Binding a DUF736 domain with a nanobody

A tyrosine on a beta strand, its aromatic ring following a tiny glycine, marked this site on a DUF736 domain-containing protein from Alphaproteobacteria. All structures and binding outcomes here were computed, and none came from an assay.

Target sequence: MANALGYVRETATGFEGNLAMINLAAPIQIERNAEKMVDAQPDYRIFAGEIRTEIGGGWIVKAKSSGREYVSLTLADPNIGPRKVYANLAPVKGKKGRHVILWNPKD

Starting nanobody: EVQLVESGGGLVQAGGSLRLSCAASGSIDSDPIMGWYRQAPGKQRVVVASIADPSSIMYSNSVKGRFTISRDNAKNTVYLQMNSLKPEDTAVYYCWLLDTDGRFYWGQGTQVTVSS

Backbone model:
Amino acid sequence: MANALGYVRETATGFEGNLAMINLAAPIQIERNAEKMVDAQPDYRIFAGEIRTEIGGGWIVKAKSSGREYVSLTLADPNIGPRKVYANLAPVKGKKGRHVILWNPKD
Amino acid sequence: EVQLVESGGGLVQAGGSLRLSCAASGSIDSDPIMGWYRQAPGKQRVVVASIADPSSIMYSNSVKGRFTISRDNAKNTVYLQMNSLKPEDTAVYYCWLLDTDGRFYWGQGTQVTVSS
Repeated sequence: MANALGYVRETATGFEGNLAMINLAAPIQIERNAEKMVDAQPDYRIFAGEIRTEIGGGWIVKAKSSGREYVSLTLADPNIGPRKVYANLAPVKGKKGRHVILWNPKD
Repeated sequence: EVQLVESGGGLVQAGGSLRLSCAASGSIDSDPIMGWYRQAPGKQRVVVASIADPSSIMYSNSVKGRFTISRDNAKNTVYLQMNSLKPEDTAVYYCWLLDTDGRFYWGQGTQVTVSS
């Protein structure tokens, strides 16, 4: 059970939708990183707002329990706050190509 | 395709309470994120509170402990109970909805004025 930070839909190059965070309510684009060369680089670059400010990255990871792939997000921007925000894209039940941005709190 | 109608605003003395309501109609899916933001004259809009499901509620620090957001899913209505109101809470309060397609909707707002 986690807080929903927003919703996105799949596009040809990634995902797009809106964030509804207390400190950041804005359009969000999660775009596949065509420039990726090594595993340490993100699989997706994350942009927010009308001017498309880069606010983070996304990584395709495999869940240990199920083996299913999902996209893990790290958001780091002064407008979000002093700490990084971690989240996962989870499918919206019953709706193809739709994902909720679920907050992943860490201690 | 989603319409939001706010009500419950008005004039109240500092320390008083108001309850805002926002009725959503149209093509509403089952799991929207809903919330409130406010805008005071000459200032930018700021998010006040949001609710996605019973366990997914967030408040801005300026209202935490004083305001309570709740939702009646059967009526597609979200409420904002505002207690211990202060003059700095004076603003137009807007209801908003983010649907599962990632689209934002907002209403025309309701004025809240808190007198000292």

Numbering runs sequentially along each chain, not by an antibody scheme. That tyrosine, the target's Tyr7, met the binder's CDR1 and CDR3. CDR2 lay against the target's N-terminus, while binder aspartates paired with the target's Lys95 and Arg98. Each design made swaps in the template, the best binder so far, and was compared with it.

Design 1. Versus the template, the L98I, G102E variant was probably a far weaker binder. In the template's CDR3, Leu98 rested on the target's Gly6, Tyr7 and Asn18, and Gly102 hydrogen-bonded to Asn18 through its backbone. The variant could not be placed reliably. Either the altered branching or the added bulk and charge could have been responsible.

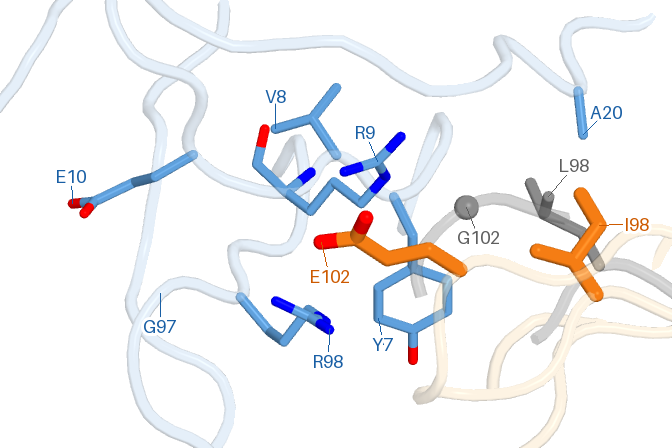
G102E and L98I overlaid on the template's pose near target Tyr7, Val8 and Arg9, with old side chains gray, new ones orange and target residues blue. Each close-up shows one of several predicted models, with close polar atoms joined by dashes; the text counts only contacts that most of the models share.

Design 2. The model said D99N with G102A greatly weakened the interface. Binder position 99, in CDR3, only grazed the target's Tyr7 either way. Ala102 kept the backbone bond to target Asn18 and added contact with Tyr7 and Val8, but the binder's Thr100 and Asp101 both lost hold of target Lys95. Perhaps the extra methyl shifted the loop, though neither swap was isolated.

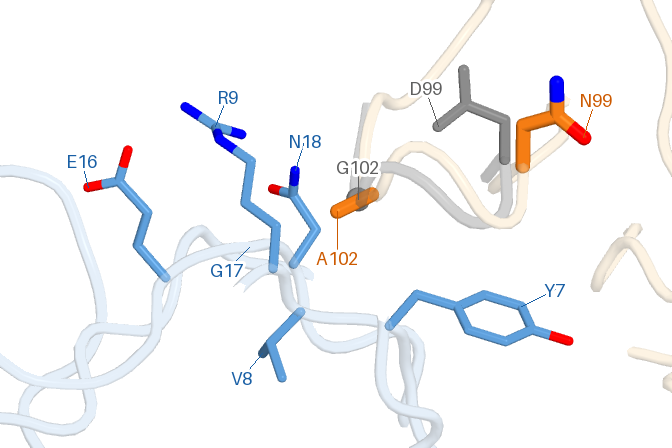
G102A and D99N near target Tyr7, Val8 and Asn18.

Design 3. S50R with D99E: predicted binding held about steady. In CDR2, Ser50 had no lasting contact, whereas Arg50 reached the backbone of the target's Ala4 and Ala20 and lay against Ile22. Binder Glu99 still only brushed target Tyr7. Gains may have been offset by losses, including binder Ile33 against target Gly6 and binder Met58 against target Asn3. The template stayed.

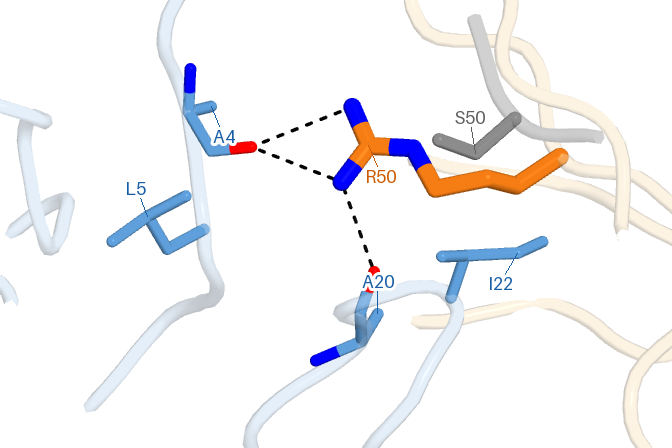
S50R near target Ala4, Ala20 and Ile22.

Design 4. L98I was modeled alone, and it appeared to impair binding severely. Leucine had fitted against the target's Gly6, Tyr7 and Asn18, but isoleucine gave no dependable arrangement. The two are equally large and similarly hydrophobic, so shape probably mattered: isoleucine branches closer to the backbone.

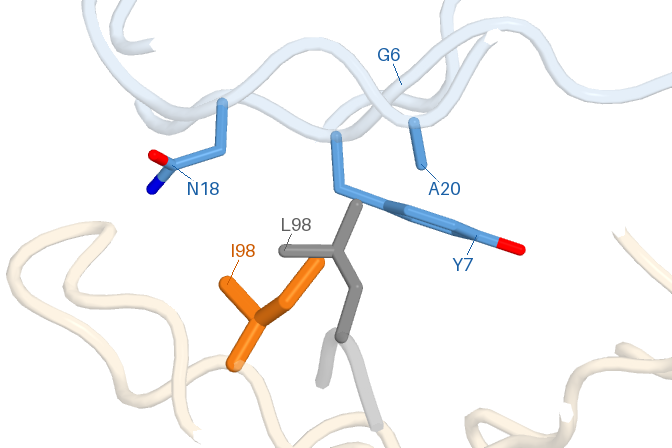
L98I near target Gly6, Tyr7 and Asn18.

Design 5. Following S56D, the complex showed much poorer predicted binding. The binder's Ser56, in CDR2, had hydrogen-bonded to the backbone of target Ala4, and without it the docking became uncertain. A hydroxyl can donate a hydrogen bond, whereas a charged aspartate only accepts, which may explain the loss.

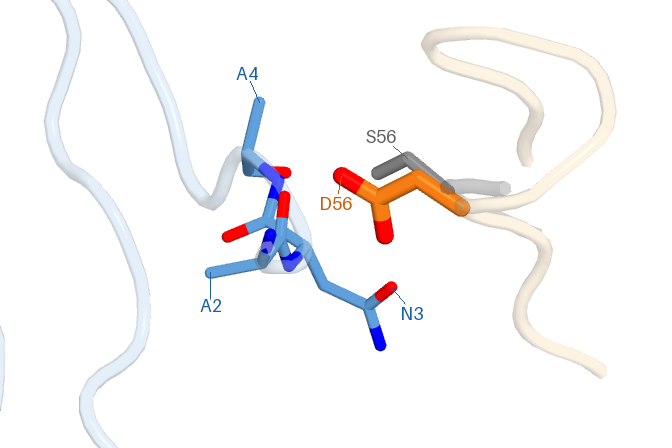
S56D overlaid on the template's pose near target Asn3 and Ala4.

Design 6. Versus the template, G102P was probably a far weaker binder. Glycine had offered its backbone to the target's Asn18; with proline, no trustworthy complex emerged. Proline adds bulk, restricts the backbone and lacks an amide hydrogen, any of which could have disturbed this close approach.

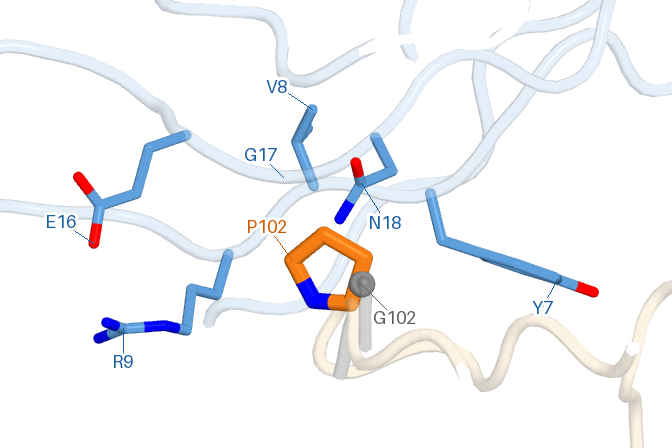
G102P overlaid on the template's pose near target Tyr7, Val8 and Asn18.

Design 7. The model said S50G with D101K sharply weakened the interface. Binder Ser50 had no steady partner, but Asp101 in CDR3 had formed salt bridges with the target's Lys95 and Arg98. The variant's position was unresolved. Repulsion between positive charges was the likelier cause, though the glycine may have contributed.

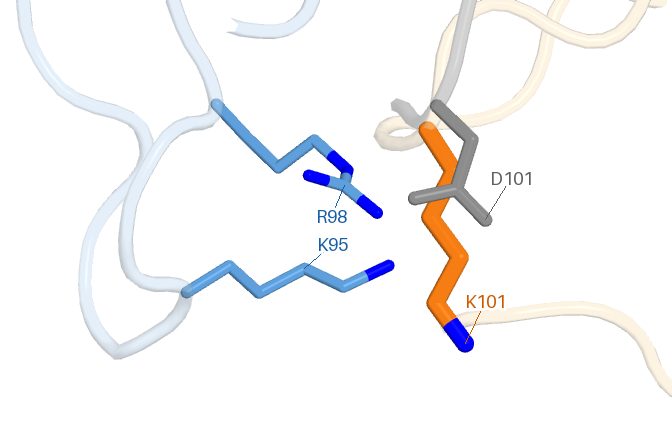
D101K overlaid on the template's pose near target Lys95 and Arg98.

Design 8. G102M: predicted binding deteriorated greatly. The model could no longer seat the binder with confidence, leaving the backbone bond to target Asn18 in doubt. Every design that replaced Gly102 had fared badly, suggesting that the loop needed either glycine's small size or its backbone freedom.

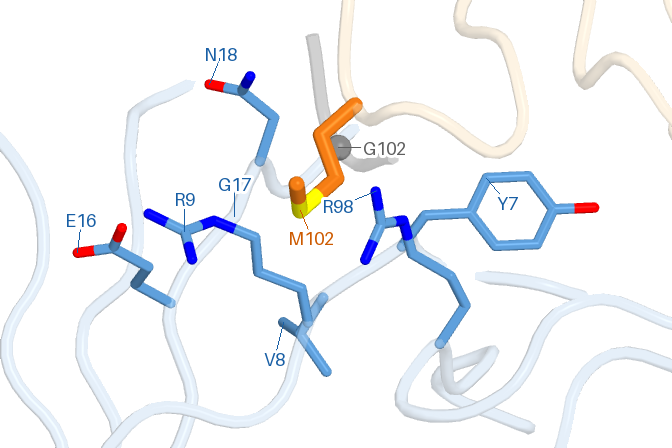
G102M near target Val8, Arg9 and Asn18.

Design 9. Here M58L and D99L were modeled, and they appeared to impair binding heavily. In CDR2, Met58 had stretched across the target's Asn3, Leu5 and Ile22, while binder Asp99 scarcely met target Tyr7. No convincing pose remained. Branched leucine may have lacked methionine's reach, or losing the aspartate may have unsettled CDR3.

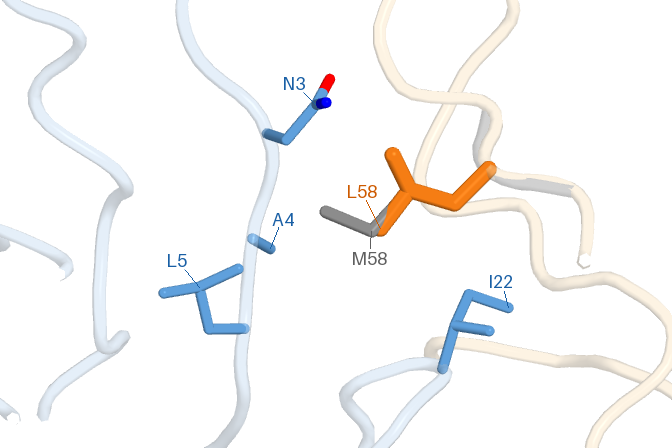
M58L overlaid on the template's pose near target Asn3, Leu5 and Ile22.

Design 10. Following S56D and F104R, computed binding was much worse, with no settled orientation. The swaps removed the serine that bonded to target Ala4 and a CDR3 ring that covered target Asn18, Ala20 and Ala25. Arginine seemed ill suited to those alanines, but S56D alone had already caused a large loss, so F104R could not be judged.

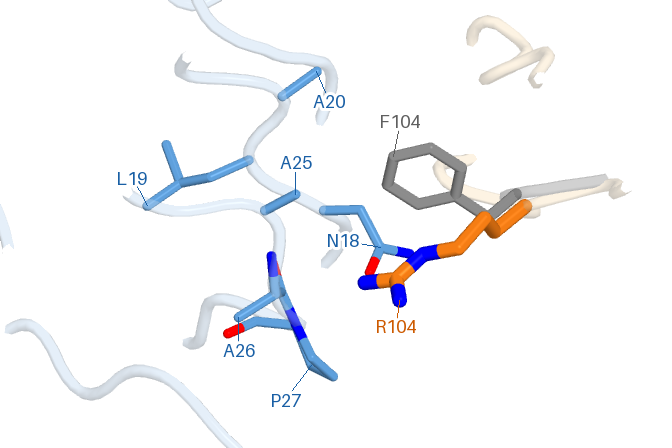
F104R overlaid on the template's pose near target Asn18, Ala20 and Ala25.

Design 11. Versus the template, D53N was probably the stronger binder. In CDR2, Asp53 had just skimmed the target's Met1, and Asn53 had no persistent contact. Elsewhere, binder Asp101 lost its salt bridge to target Lys95. The contacts did not explain the gain; shedding a charge near the interface might have helped. This design became the template.

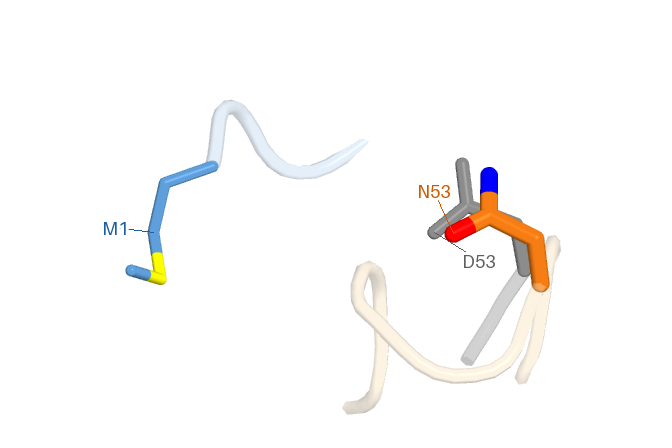
D53N near target Met1.

Design 12. The model said I33V with L98M weakened the interface substantially. The binder's Ile33, in CDR1, had lain on target Ala4, Gly6 and Tyr7, sharing the last two with binder Leu98. Shortening one side chain and unbranching the other left the placement unclear. This again suggested a shape-sensitive patch, without showing which swap mattered.

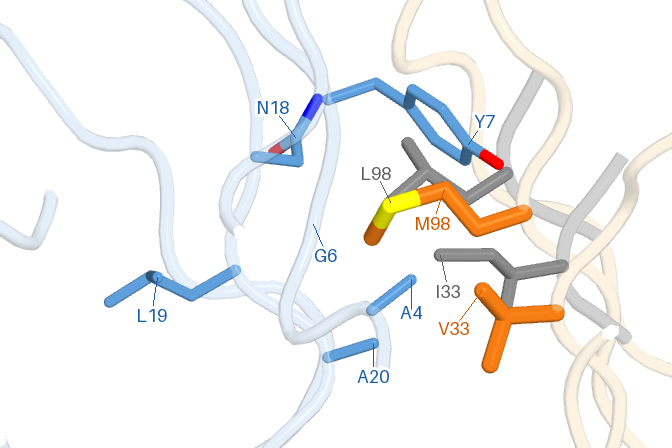
L98M and I33V near target Ala4, Gly6, Tyr7 and Asn18.

Design 13. D31E with R103L: predicted binding stayed about level. Binder residue 31, in CDR1, bonded to the target's Tyr7 through its backbone, so a longer side chain could preserve the link. In CDR3, Arg103 had grazed target Asn18, and Leu103 grazed both Asn18 and Arg9. Neither swap was carried forward.

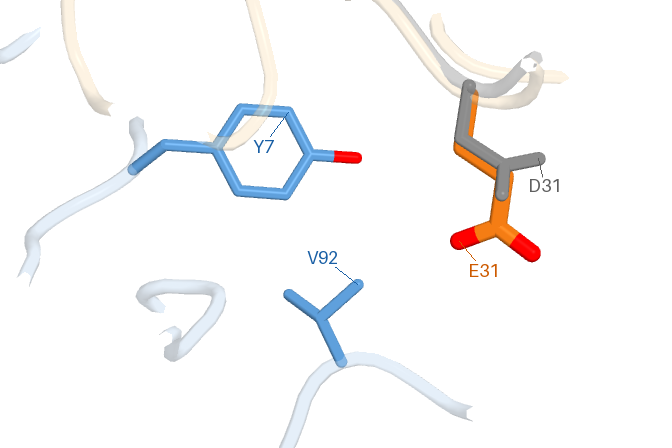
D31E near target Tyr7 and Val92.

Design 14. D31N and T100Y were modeled together, and they appeared to enhance binding. Binder Asn31 retained the backbone bond to target Tyr7. In CDR3, Thr100 had touched the target's Tyr7 and Val92 and hydrogen-bonded to Lys95; Tyr100 instead nestled against all of them. A broad ring plausibly suited those nonpolar surfaces, including lysine's hydrocarbon stem, though the credit belonged to the pair. Both joined D53N in the template.

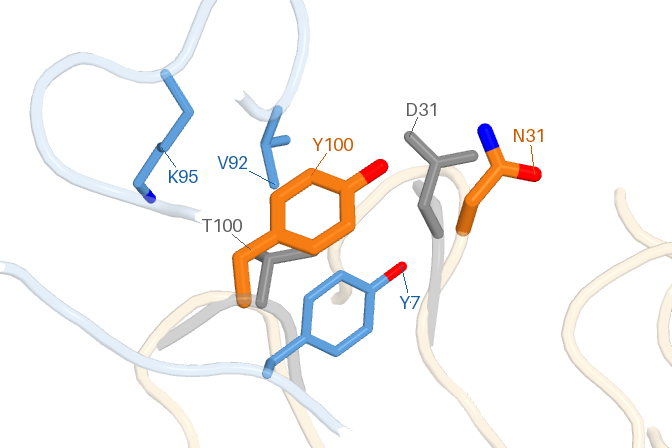
T100Y and D31N near target Tyr7, Val92 and Lys95.

Design 15. Following Y100K, predicted binding fell steeply. Binder Lys100 still touched the target's Tyr7, Val92 and Lys95, but it replaced a ring with a thin, positively charged chain beside another lysine, probably a poorer match. Farther away, binder Ser56 gained a hydrogen bond to target Asn3 and binder Met58 left target Leu5.

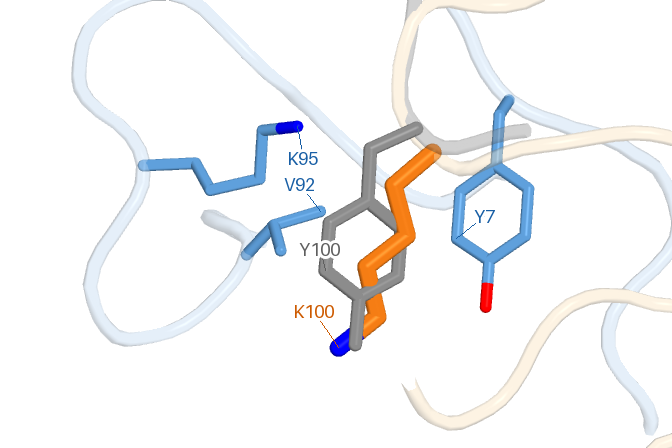
Y100K near target Tyr7, Val92 and Lys95.

Design 16. Versus the template, D101N was probably a far weaker binder. Asn101 still leaned on the target's Arg98, but the salt bridge became a plain hydrogen bond. Since the side chain's size hardly changed, the negative charge seemed important.

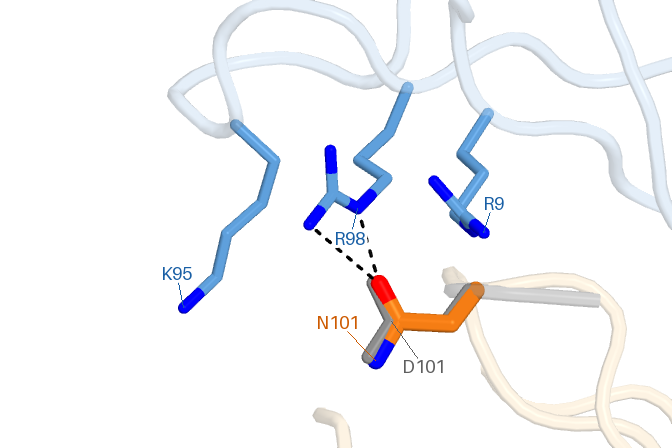
D101N near target Arg9, Lys95 and Arg98.

Design 17. The model said P32S with D101E greatly weakened the interface. In CDR1, Pro32 had only brushed the target's Tyr7, while binder Asp101 had paired with target Arg98. Although glutamate kept the charge, the complex could not be modeled reliably. Its extra length may have spoiled the pairing, or losing proline may have loosened CDR1.

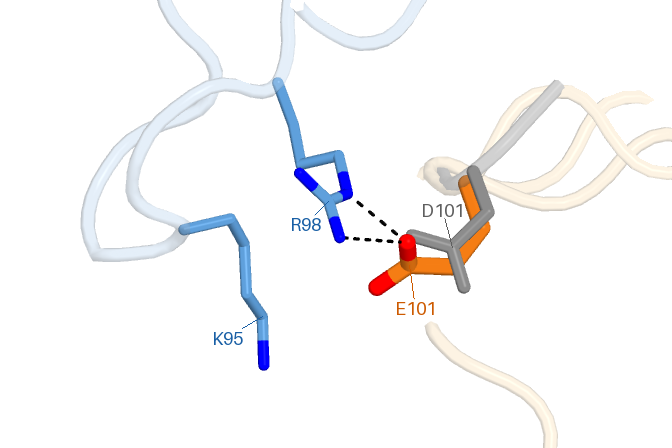
D101E overlaid on the template's pose near target Lys95 and Arg98.

The best overall was design 14, carrying D31N, D53N and T100Y. It was predicted to bind far better than the starting nanobody, with a confidently modeled interface.

Final nanobody: EVQLVESGGGLVQAGGSLRLSCAASGSIDSNPIMGWYRQAPGKQRVVVASIANPSSIMYSNSVKGRFTISRDNAKNTVYLQMNSLKPEDTAVYYCWLLDYDGRFYWGQGTQVTVSS

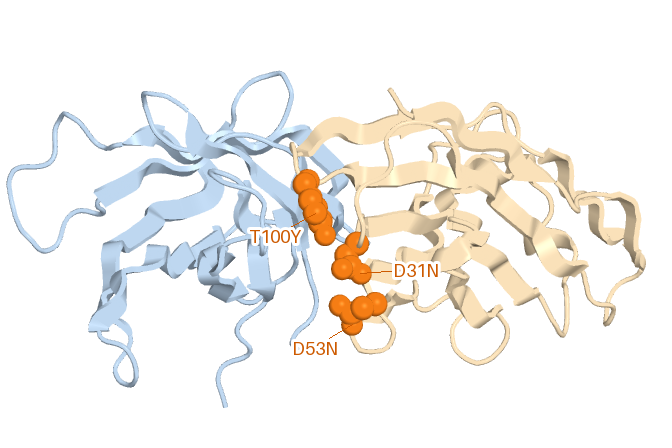
The final complex, with the target pale blue, the binder pale orange and side chains that differ from the start as orange spheres.

The predictions favored closely fitted hydrophobic side chains over the target's Gly6 and Tyr7, supplied by binder Leu98 and Ile33, with backbone bonds from binder residue 31 to Tyr7 and from Gly102 to Asn18. At the target's basic patch, they favored binder Asp101 against Arg98 and an aromatic residue at 100 beside Lys95, which also paired with binder Asp29. In CDR2, they favored a small hydroxyl at 56 and neutral asparagine at 53. Binder Val47, Met58, Trp96 and Phe104 covered the nonpolar surface around target Leu5, Ala20 and Ile22, though none was tested alone.

The predictions argued against any side chain at binder position 102, isoleucine at 98, aspartate at 56, lysine at 100 and removing the negative charge at 101. Extra contacts alone did not ensure better computed binding.